Student: Which surface does the binder cover? The target is a heavy-metal-associated domain-containing protein from Bacillaceae, and the binder is a nanobody, numbered sequentially along its chain.

Target: MNQMVTFDVKGMHCPDCPTKIEKVILRTDGVNQIKINLENENGYVMYNKNSLDIKDIIEKISKMGFKVQNIQSNYEVKI

Starting nanobody: EVQLVESGGGLVQPGGSLRLSCTASGMDVTRFNSGWYRQAPGNQRELAATILVQGFIFYADSVKGRFTISRDKNTVYLQMNSLKPEDTAVYYCHLGLPLSLYSSKTYWGQGTQVTVSS

Co-folded model of the target and the binder:
């Protein structure tokens, strides 16, 4: 089962920051979809909750130098 | 009290189009995650399309490129093009209000039947 989560992302000061985050996170085993919006300073991830914890995803984004806030989960989805 | 009223279902030939509407009485649907589930006979209910409150849109792989979700203040729409027999299902409107990391409140419509057959 996949979990949908939204969050705010602060510290994106370059036009390609969303693409960099998306590439790193999409390569993580268990991530099915990620989108980062530069203008709205937010993001969305869908991931396999049985193999991956949202904390692991947030940690990876934080290590890239960005701040993640206001994490909200939604419903689960079968792919 | 939240009431969701679905419309636009029906019988259509393969390749045809339908437009589903879900009207929420007395509420602003843009404050919710909103979208459409569907359930074919003998299957589990599955998410077909949703617009999250932040504006992110998700489509199930089986409908990508054929379905388009949209919304205005009190109505959620699903434009269904190039319909196939496997799209035959009851389509349910839903609204979800995230309450915390682990919980949300969900509202469901009564469902509208879509049948794609020759």
């Amino acid at each position: 089962m996949n979990q949908m989560v939204t969050f705010d992302v602060k510290g994106m000061h370059c036009p390609d920051c969303p693409t960099k985050i998306e590439k790193v996170i999409l390569r993580t085993d268990g991530v099915n979809q990620i989108k980062i919006n530069l203008e709205n300073e937010n993001g969305y991830v869908m991931y396999n909750k049985n193999s991956l914890d949202i904390k692991d995803i947030i940690e990876k984004i934080s290590k890239m130098g960005f701040k993640v806030q206001n994490i909200q989960s939604n419903y689960e989805v079968k792919i | 009290e939240v009431q969701l009223v679905e419309s636009g279902g029906g019988l259509v030939q393969p390749g045809g189009s339908l437009r589903l509407s879900c009207t929420a009485s007395g509420m602003d649907v843009t404050r919710f995650n909103s979208g459409w589930y569907r359930q074919a006979p003998g299957n589990q209910r599955e998410l077909a399309a949703t617009i999250l409150v932040q504006g992110f849109i998700f489509y199930a792989d089986s409908v990508k490129g054929r379905f388009t979700i949209s919304r205005d203040k009190n109505t959620v729409y699903l434009q269904m093009n190039s319909l196939k027999p496997e799209d035959t299902a009851v389509y349910y409107c839903h609204l979800g209000l995230p309450l915390s990391l682990y919980s949300s409140k969900t509202y469901w419509g009564q469902g509208t039947q879509v049948t794609v057959s020759s």

Tutor: A face made mostly of beta strands, including target M4, T6, Y44 and the stretch from Q72 to Y75. The nanobody meets it with its three binding loops, CDR1 to CDR3, and some framework. Every structure and change in binding we discuss is computed, not measured.

Student: The first trial combines Q54P, F56Y and F58M in CDR2. What are they likely to do to binding?

Tutor: Likely diminish it greatly. Binder Q54 hydrogen-bonds to target T6 and Q72, F56 lies against target K35, N37 and N42 through Y44, and F58 covers target M4, M46 and V77. Proline cannot replace glutamine's hydrogen bonds, but the variant has no reliable placement, and any of the three could be responsible.

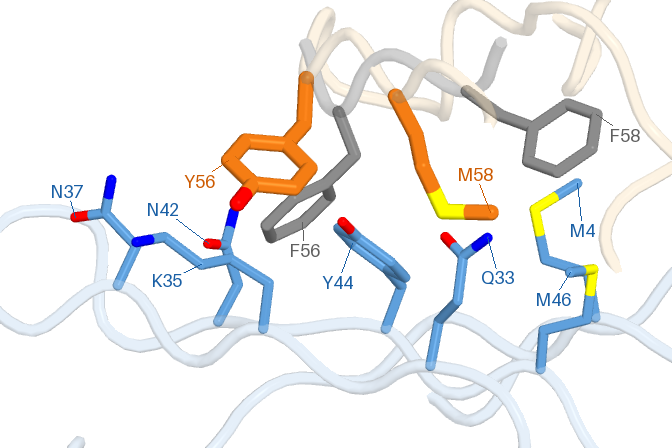
F56Y and F58M near target M4, K35 and Y44, with old side chains gray, new ones orange and target residues blue. Only one of the repeated predictions is pictured each time, with dashes for its possible hydrogen bonds; the description keeps to bonds found in a majority of the models.

Student: Is binding enhanced by the L52Y, F56Y, L101I variant?

Tutor: No, it is predicted to be much diminished. Binder L52 in CDR2 rests on target Y44, while L101 in CDR3 touches target S73 and makes a backbone hydrogen bond there. Tyrosine may be too bulky at 52, though the new contacts are uncertain.

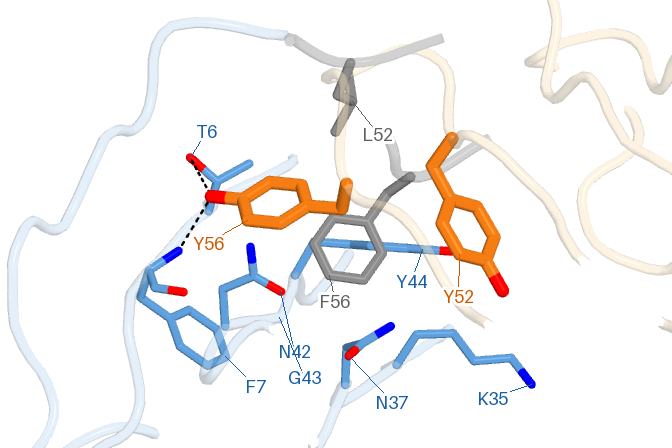
F56Y and L52Y beside target T6, N37 and Y44.

Student: Does F56M with F58I improve binding?

Tutor: No, it makes predicted binding far worse. Both positions stay hydrophobic but lose the flat rings that lie across the target's strands. Shape may therefore matter, although no dependable complex emerges to show how.

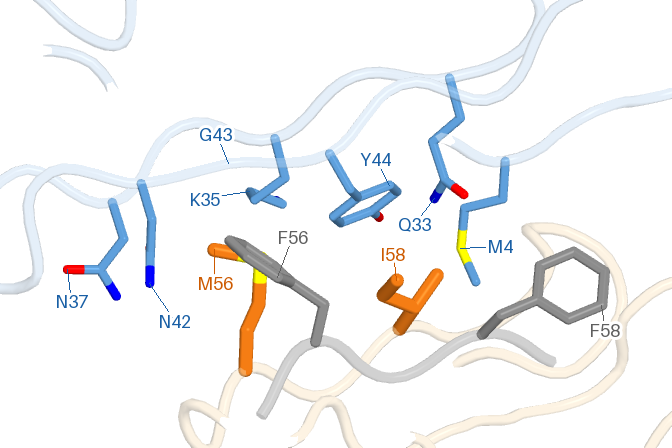
F56M and F58I near target M4, K35 and Y44.

Student: Do L52W and H94M confer improved recognition of the target?

Tutor: No, modelled recognition worsens sharply. Tryptophan puts a double ring where leucine meets target Y44, and methionine replaces the CDR3 histidine that rests on target Y75. Crowding or a lost ring contact could explain it, but the variant's position is unresolved.

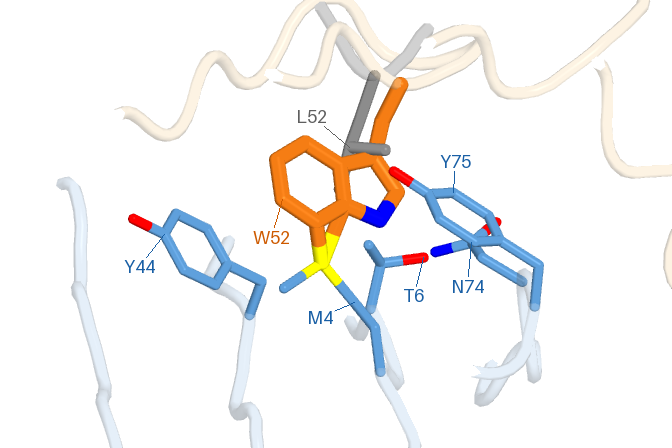
L52W among target M4, T6, Y44 and N74.

Student: What are F58L, P98S and Y102H likely to do to binding?

Tutor: Likely diminish it. In CDR3, P98 only grazes target Q72 through N74, and Y102 grazes target S73. Leucine changes the fit on target M4, M46 and V77, and losing proline may loosen the loop. Without a trustworthy arrangement, both explanations remain guesses.

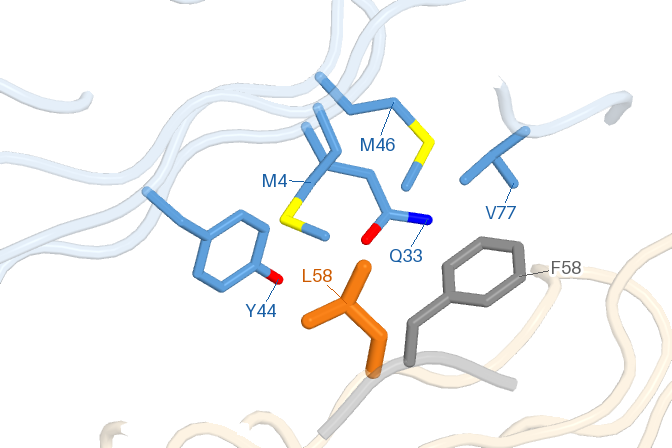
F58L beside target M4, M46 and V77.

Student: Is binding enhanced by the F56M, F58W, L101Y variant?

Tutor: No, the prediction is diminished binding. Binder position 56 loses its broadly contacting ring, 58 grows beside the target's methionines, and 101 grows beside target S73. Where the new side chains settle is unclear, so contacts cannot single out a cause.

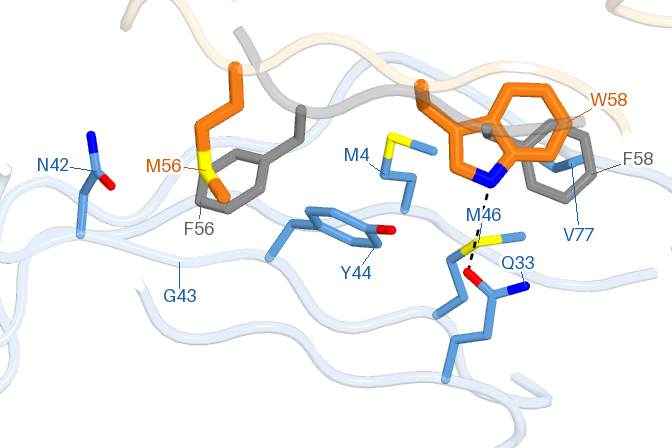
F56M and F58W near target M4, Y44 and M46.

Student: Does T50L with L52Y improve binding?

Tutor: No, computed binding is far worse. Binder T50 in CDR2 touches target M4 and Y75 and hydrogen-bonds to the latter. Leucine has no hydroxyl, and two enlarged neighbours may overfill this spot. The variant finds no convincing fit.

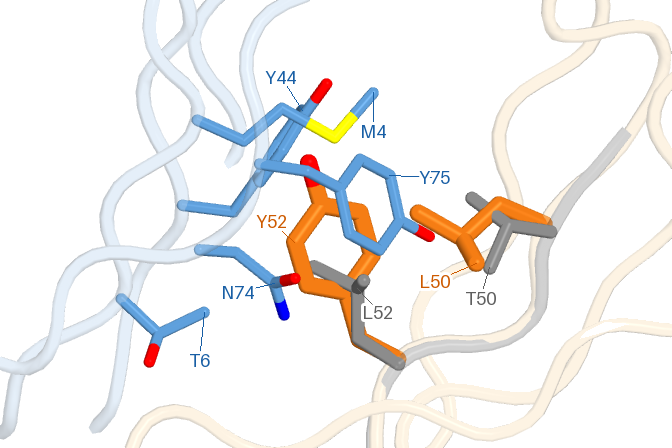
L52Y and T50L laid onto the earlier design's pose, near target M4, Y44 and Y75.

Student: Do T50D, F58S and Y102G confer improved recognition?

Tutor: No, predicted recognition falls steeply, leaving the new contacts unknown. Aspartate brings charge toward target M4 and Y75, serine removes most of a hydrophobic side chain, and glycine adds flexibility to CDR3. The first two plausibly suit this greasy patch poorly.

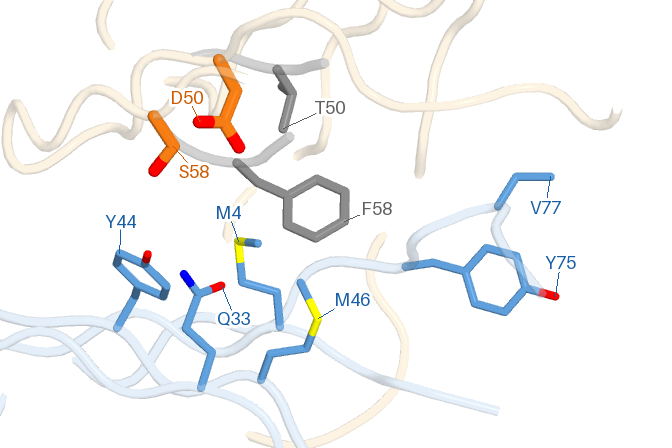
F58S and T50D beside target M4, M46, Y75 and V77.

Student: What are L52S and S100N likely to do?

Tutor: Likely weaken binding greatly. Binder S100 in CDR3 only brushes target S73, whereas L52 sits against target Y44. Losing leucine's nonpolar surface is a reasonable suspect, but the mutations come together and give no settled complex.

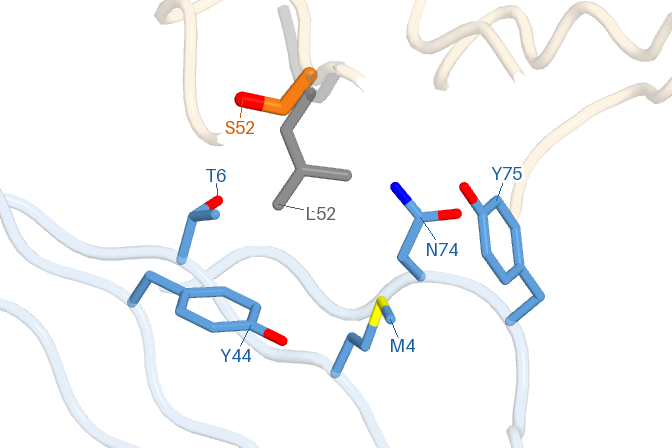
L52S superimposed on the earlier design's pose, near target M4, T6 and Y44.

Student: Is binding enhanced by the Q54N, F58V variant?

Tutor: Yes, it is predicted to be enhanced, and this replaces the start as the best design so far. The shorter N54 gives up hydrogen bonds to target T6 and Q72 and only skims the surface. V58 keeps target M4 and meets Y44 instead of M46 and V77.

The nanobody also shifts. Binder Y59 gains a backbone hydrogen bond to target Q33, and S100 pairs backbone to backbone with target S73. Binder L47 leaves target V77, and T50 loses its bond to target Y75. The smaller side chains may permit this reseating, though neither earns the credit alone.

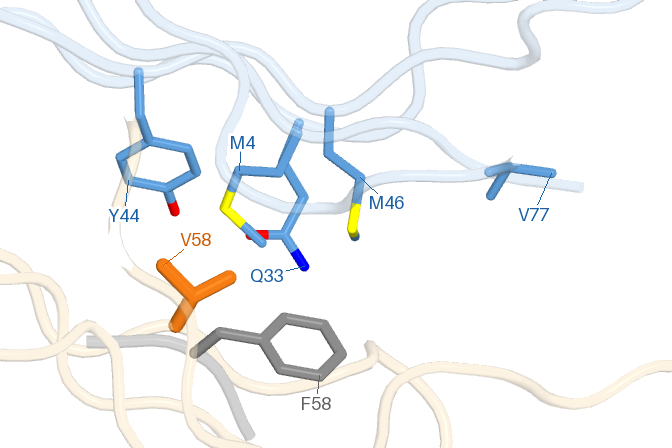
F58V beside target M4, Y44, M46 and V77.

Student: On that design, do L52K and Y59I improve binding?

Tutor: No, they make modelled binding far worse. Binder L52 now lies on target M4 and Y44, where lysine's charge is probably costly to bury. Isoleucine could in principle keep the backbone bond to target Q33, but the variant's geometry is too uncertain to tell.

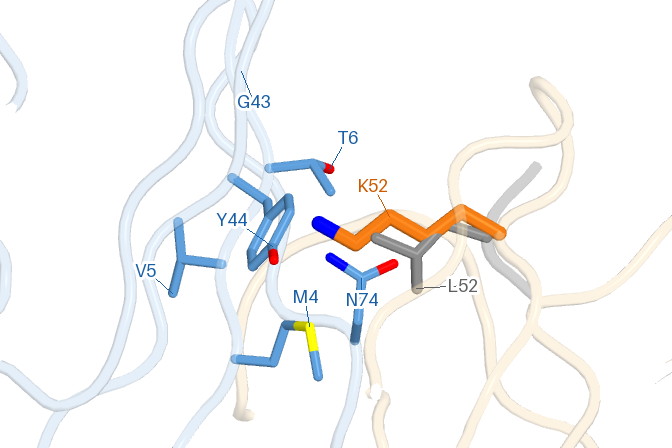
L52K laid onto the earlier design's pose, near target M4, T6 and Y44.

Student: Do T50S, L52D and L101Q confer improved recognition?

Tutor: No, recognition is expected to worsen greatly. Binder T50 now hardly reaches target M4, while L101 nestles against target V5, I54 and I71 and pairs with the I71 backbone. Both leucines become polar, and charge at 52 may again hurt, though no firm placement confirms it.

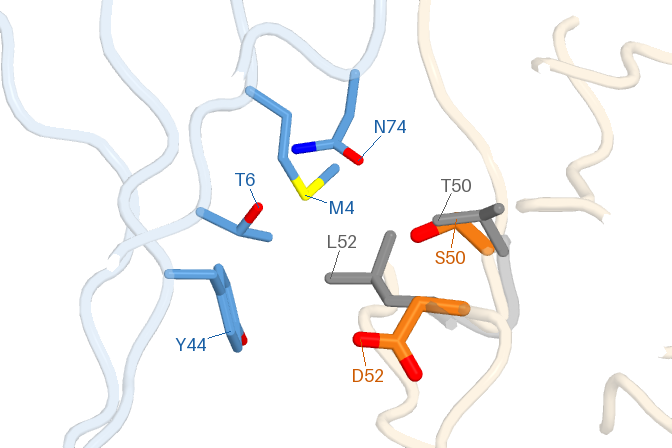
L52D and T50S overlaid on the earlier design's pose, beside target M4, Y44 and N74.

Student: What are N33V, Y102W and S104L likely to do to binding?

Tutor: Likely reduce it severely. Binder N33 in CDR1 hydrogen-bonds to target N74, which valine's side chain cannot do. The other mutations add bulk where Y102 skims target K55 and S104 skims target S73 and Y75. Their new contacts cannot be assigned.

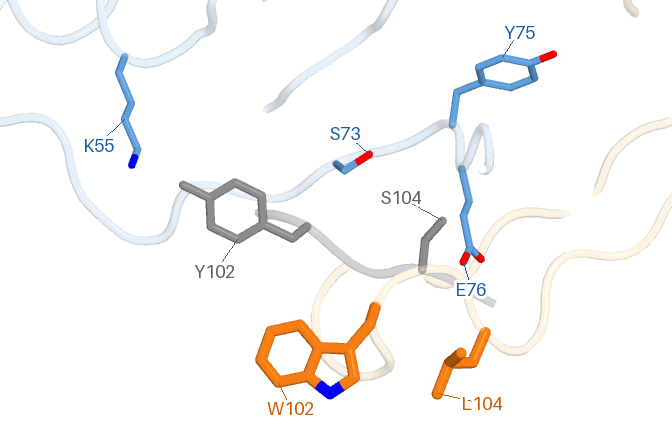
Y102W and S104L laid onto the earlier design's pose, near target K55, S73 and Y75.

Student: Is binding enhanced by the V58L, Y102D variant?

Tutor: No, it is greatly diminished in the prediction. Leucine reaches farther than valine and may disturb the fit on target M4 and Y44. Aspartate might seem suited to nearby target K55, but there is no credible structure showing a salt bridge.

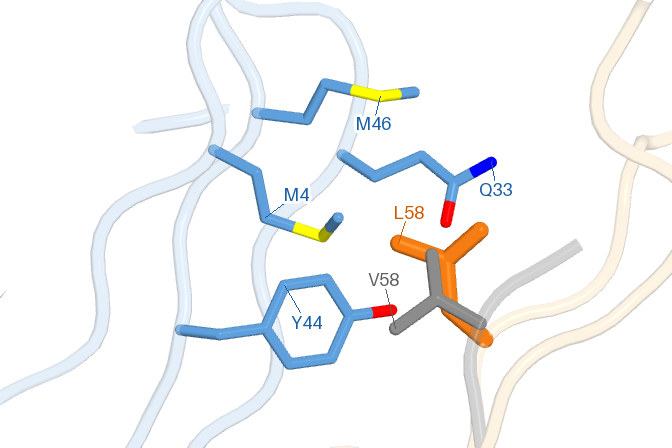
V58L beside target M4, Y44 and M46.

Student: Does V58L with S100D improve binding?

Tutor: No, predicted binding is again far worse, with no clear docking position. Aspartate adds charge where binder S100 pairs with the backbone of target S73. Two losses sharing V58L cast suspicion on leucine, but it never appears alone.

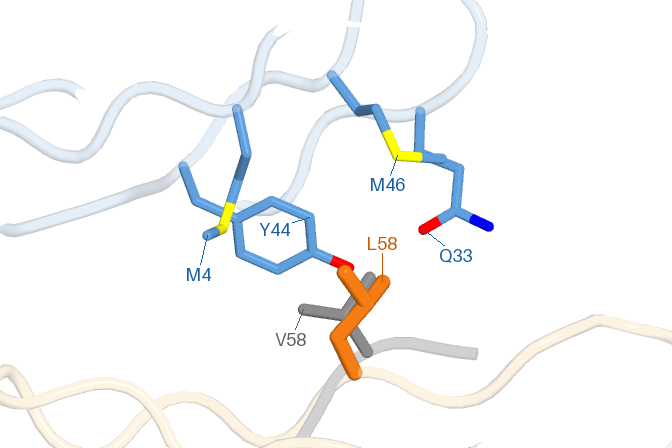
V58L near target M4, Q33 and Y44.

Student: Do V58I and S104N confer improved recognition?

Tutor: No, computed recognition worsens greatly. Isoleucine adds just one carbon against target M4 and Y44, and binder S104 has only glancing contacts to lose. That suggests little spare room at 58, although the variant cannot be placed with confidence.

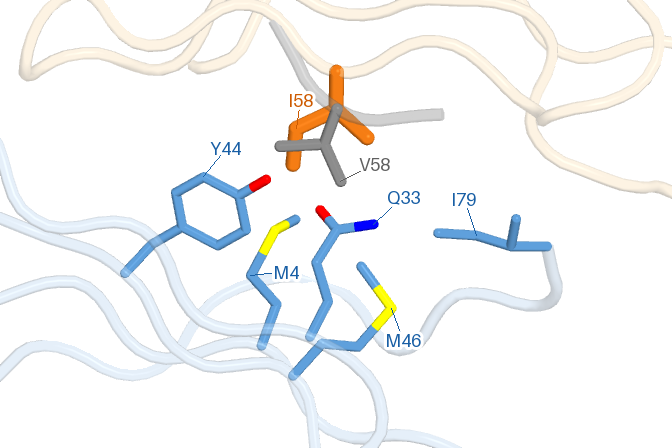
V58I among target M4, Y44, M46 and I79.

Student: What are N33S, G96V and L101T likely to do to binding?

Tutor: Likely enhance it greatly, making this the best design so far. Binder S33 keeps the contact and hydrogen bond with target N74. In CDR3, G96 has no steady contact, whereas V96 rests on target N74 and Y75, apparently filling unused space. T101 gives up target V5 and I54 but keeps its contact and backbone pairing with I71, and adds a hydrogen bond to that backbone, as a hydroxyl can.

Elsewhere, binder L52 and N54 settle onto target T6, and V53 gains a backbone hydrogen bond to target N74. Binder L47 loses contact with target M46, and Y59 its bond to target Q33. The gain belongs to the three mutations together.

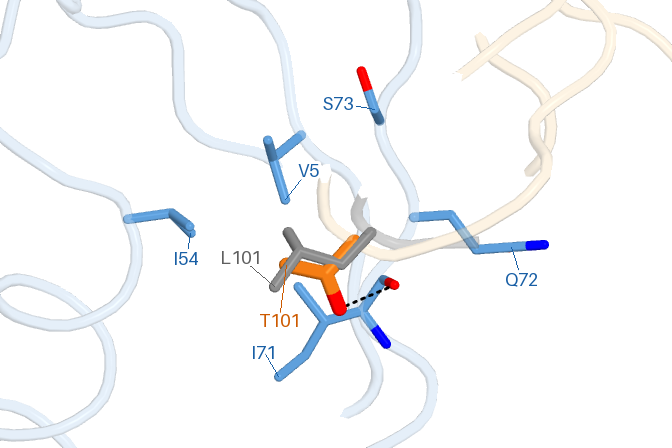
L101T beside target V5, I54 and I71.

Student: With those carried forward, is binding enhanced by S33D, V53F and T106L?

Tutor: No, it is predicted to be much diminished. Binder D33 leaves target N74 and hydrogen-bonds to S73 and Y75 instead. F53 in CDR2 keeps target T6 and reaches Q72 but loses the backbone bond to N74. L106 in CDR3 merely brushes target Y75, where threonine has no steady contact.

Binder L47 gains backbone pairing with target K78, but V96 loses target N74, Q44 loses target I79, and S100 no longer pairs with target S73. The new contacts seem not to repay the losses around target N74.

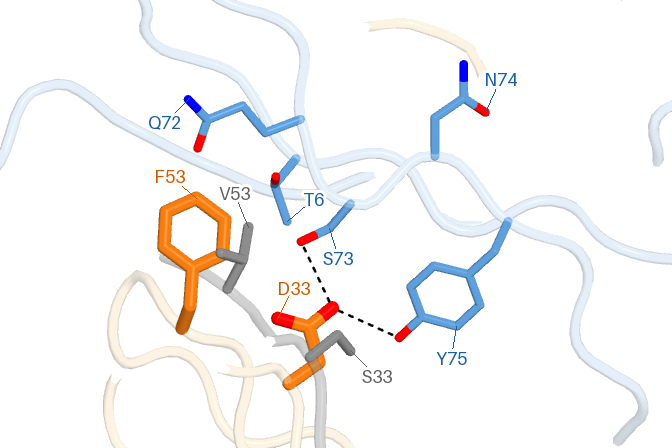
V53F and S33D near target T6, Q72, N74 and Y75.

Student: Which design is best overall?

Tutor: The one carrying N33S, Q54N, F58V, G96V and L101T. It is predicted to bind far better than the start, with moderate confidence in its modelled interface.

Final nanobody: EVQLVESGGGLVQPGGSLRLSCTASGMDVTRFSSGWYRQAPGNQRELAATILVNGFIVYADSVKGRFTISRDKNTVYLQMNSLKPEDTAVYYCHLVLPLSTYSSKTYWGQGTQVTVSS

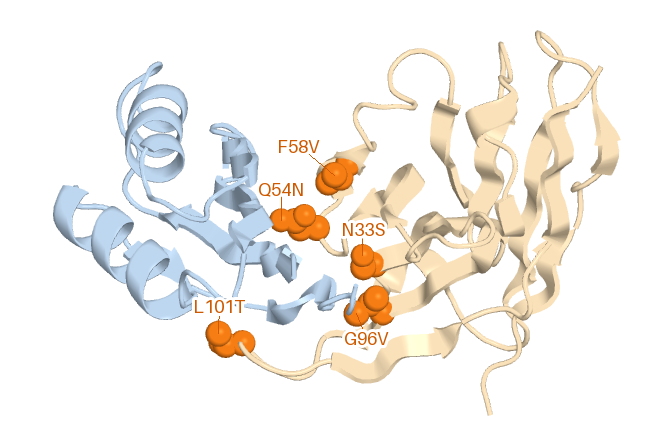
The whole final complex, with the target pale blue, the binder pale orange and side chains that differ from the start as orange spheres.

Student: What does this target want from a binder?

Tutor: The predictions favor a closely sized hydrophobic CDR2: leucine at 52 on target M4, T6, Y44 and N74, phenylalanine at 56 across target K35 to N37 and N42 to Y44, and valine at 58 on target M4 and Y44. Beside them, binder N54 hydrogen-bonds to the backbone of target G43.

Along target I71 to Y75, they favor a small hydrogen-bonding serine at binder 33, packing from H94 and V96, and backbone pairing through S100 and T101. Binder Y102 hydrogen-bonds to target D53, while framework Y37 and Q44 cover target V77 and I79.

They disfavor variants with aromatic, polar or charged residues at binder 52, replacements for F56, enlargement of V58, or lost contacts with target N74. Since every trial combines mutations, these are inferred preferences, best supported in the combinations seen here.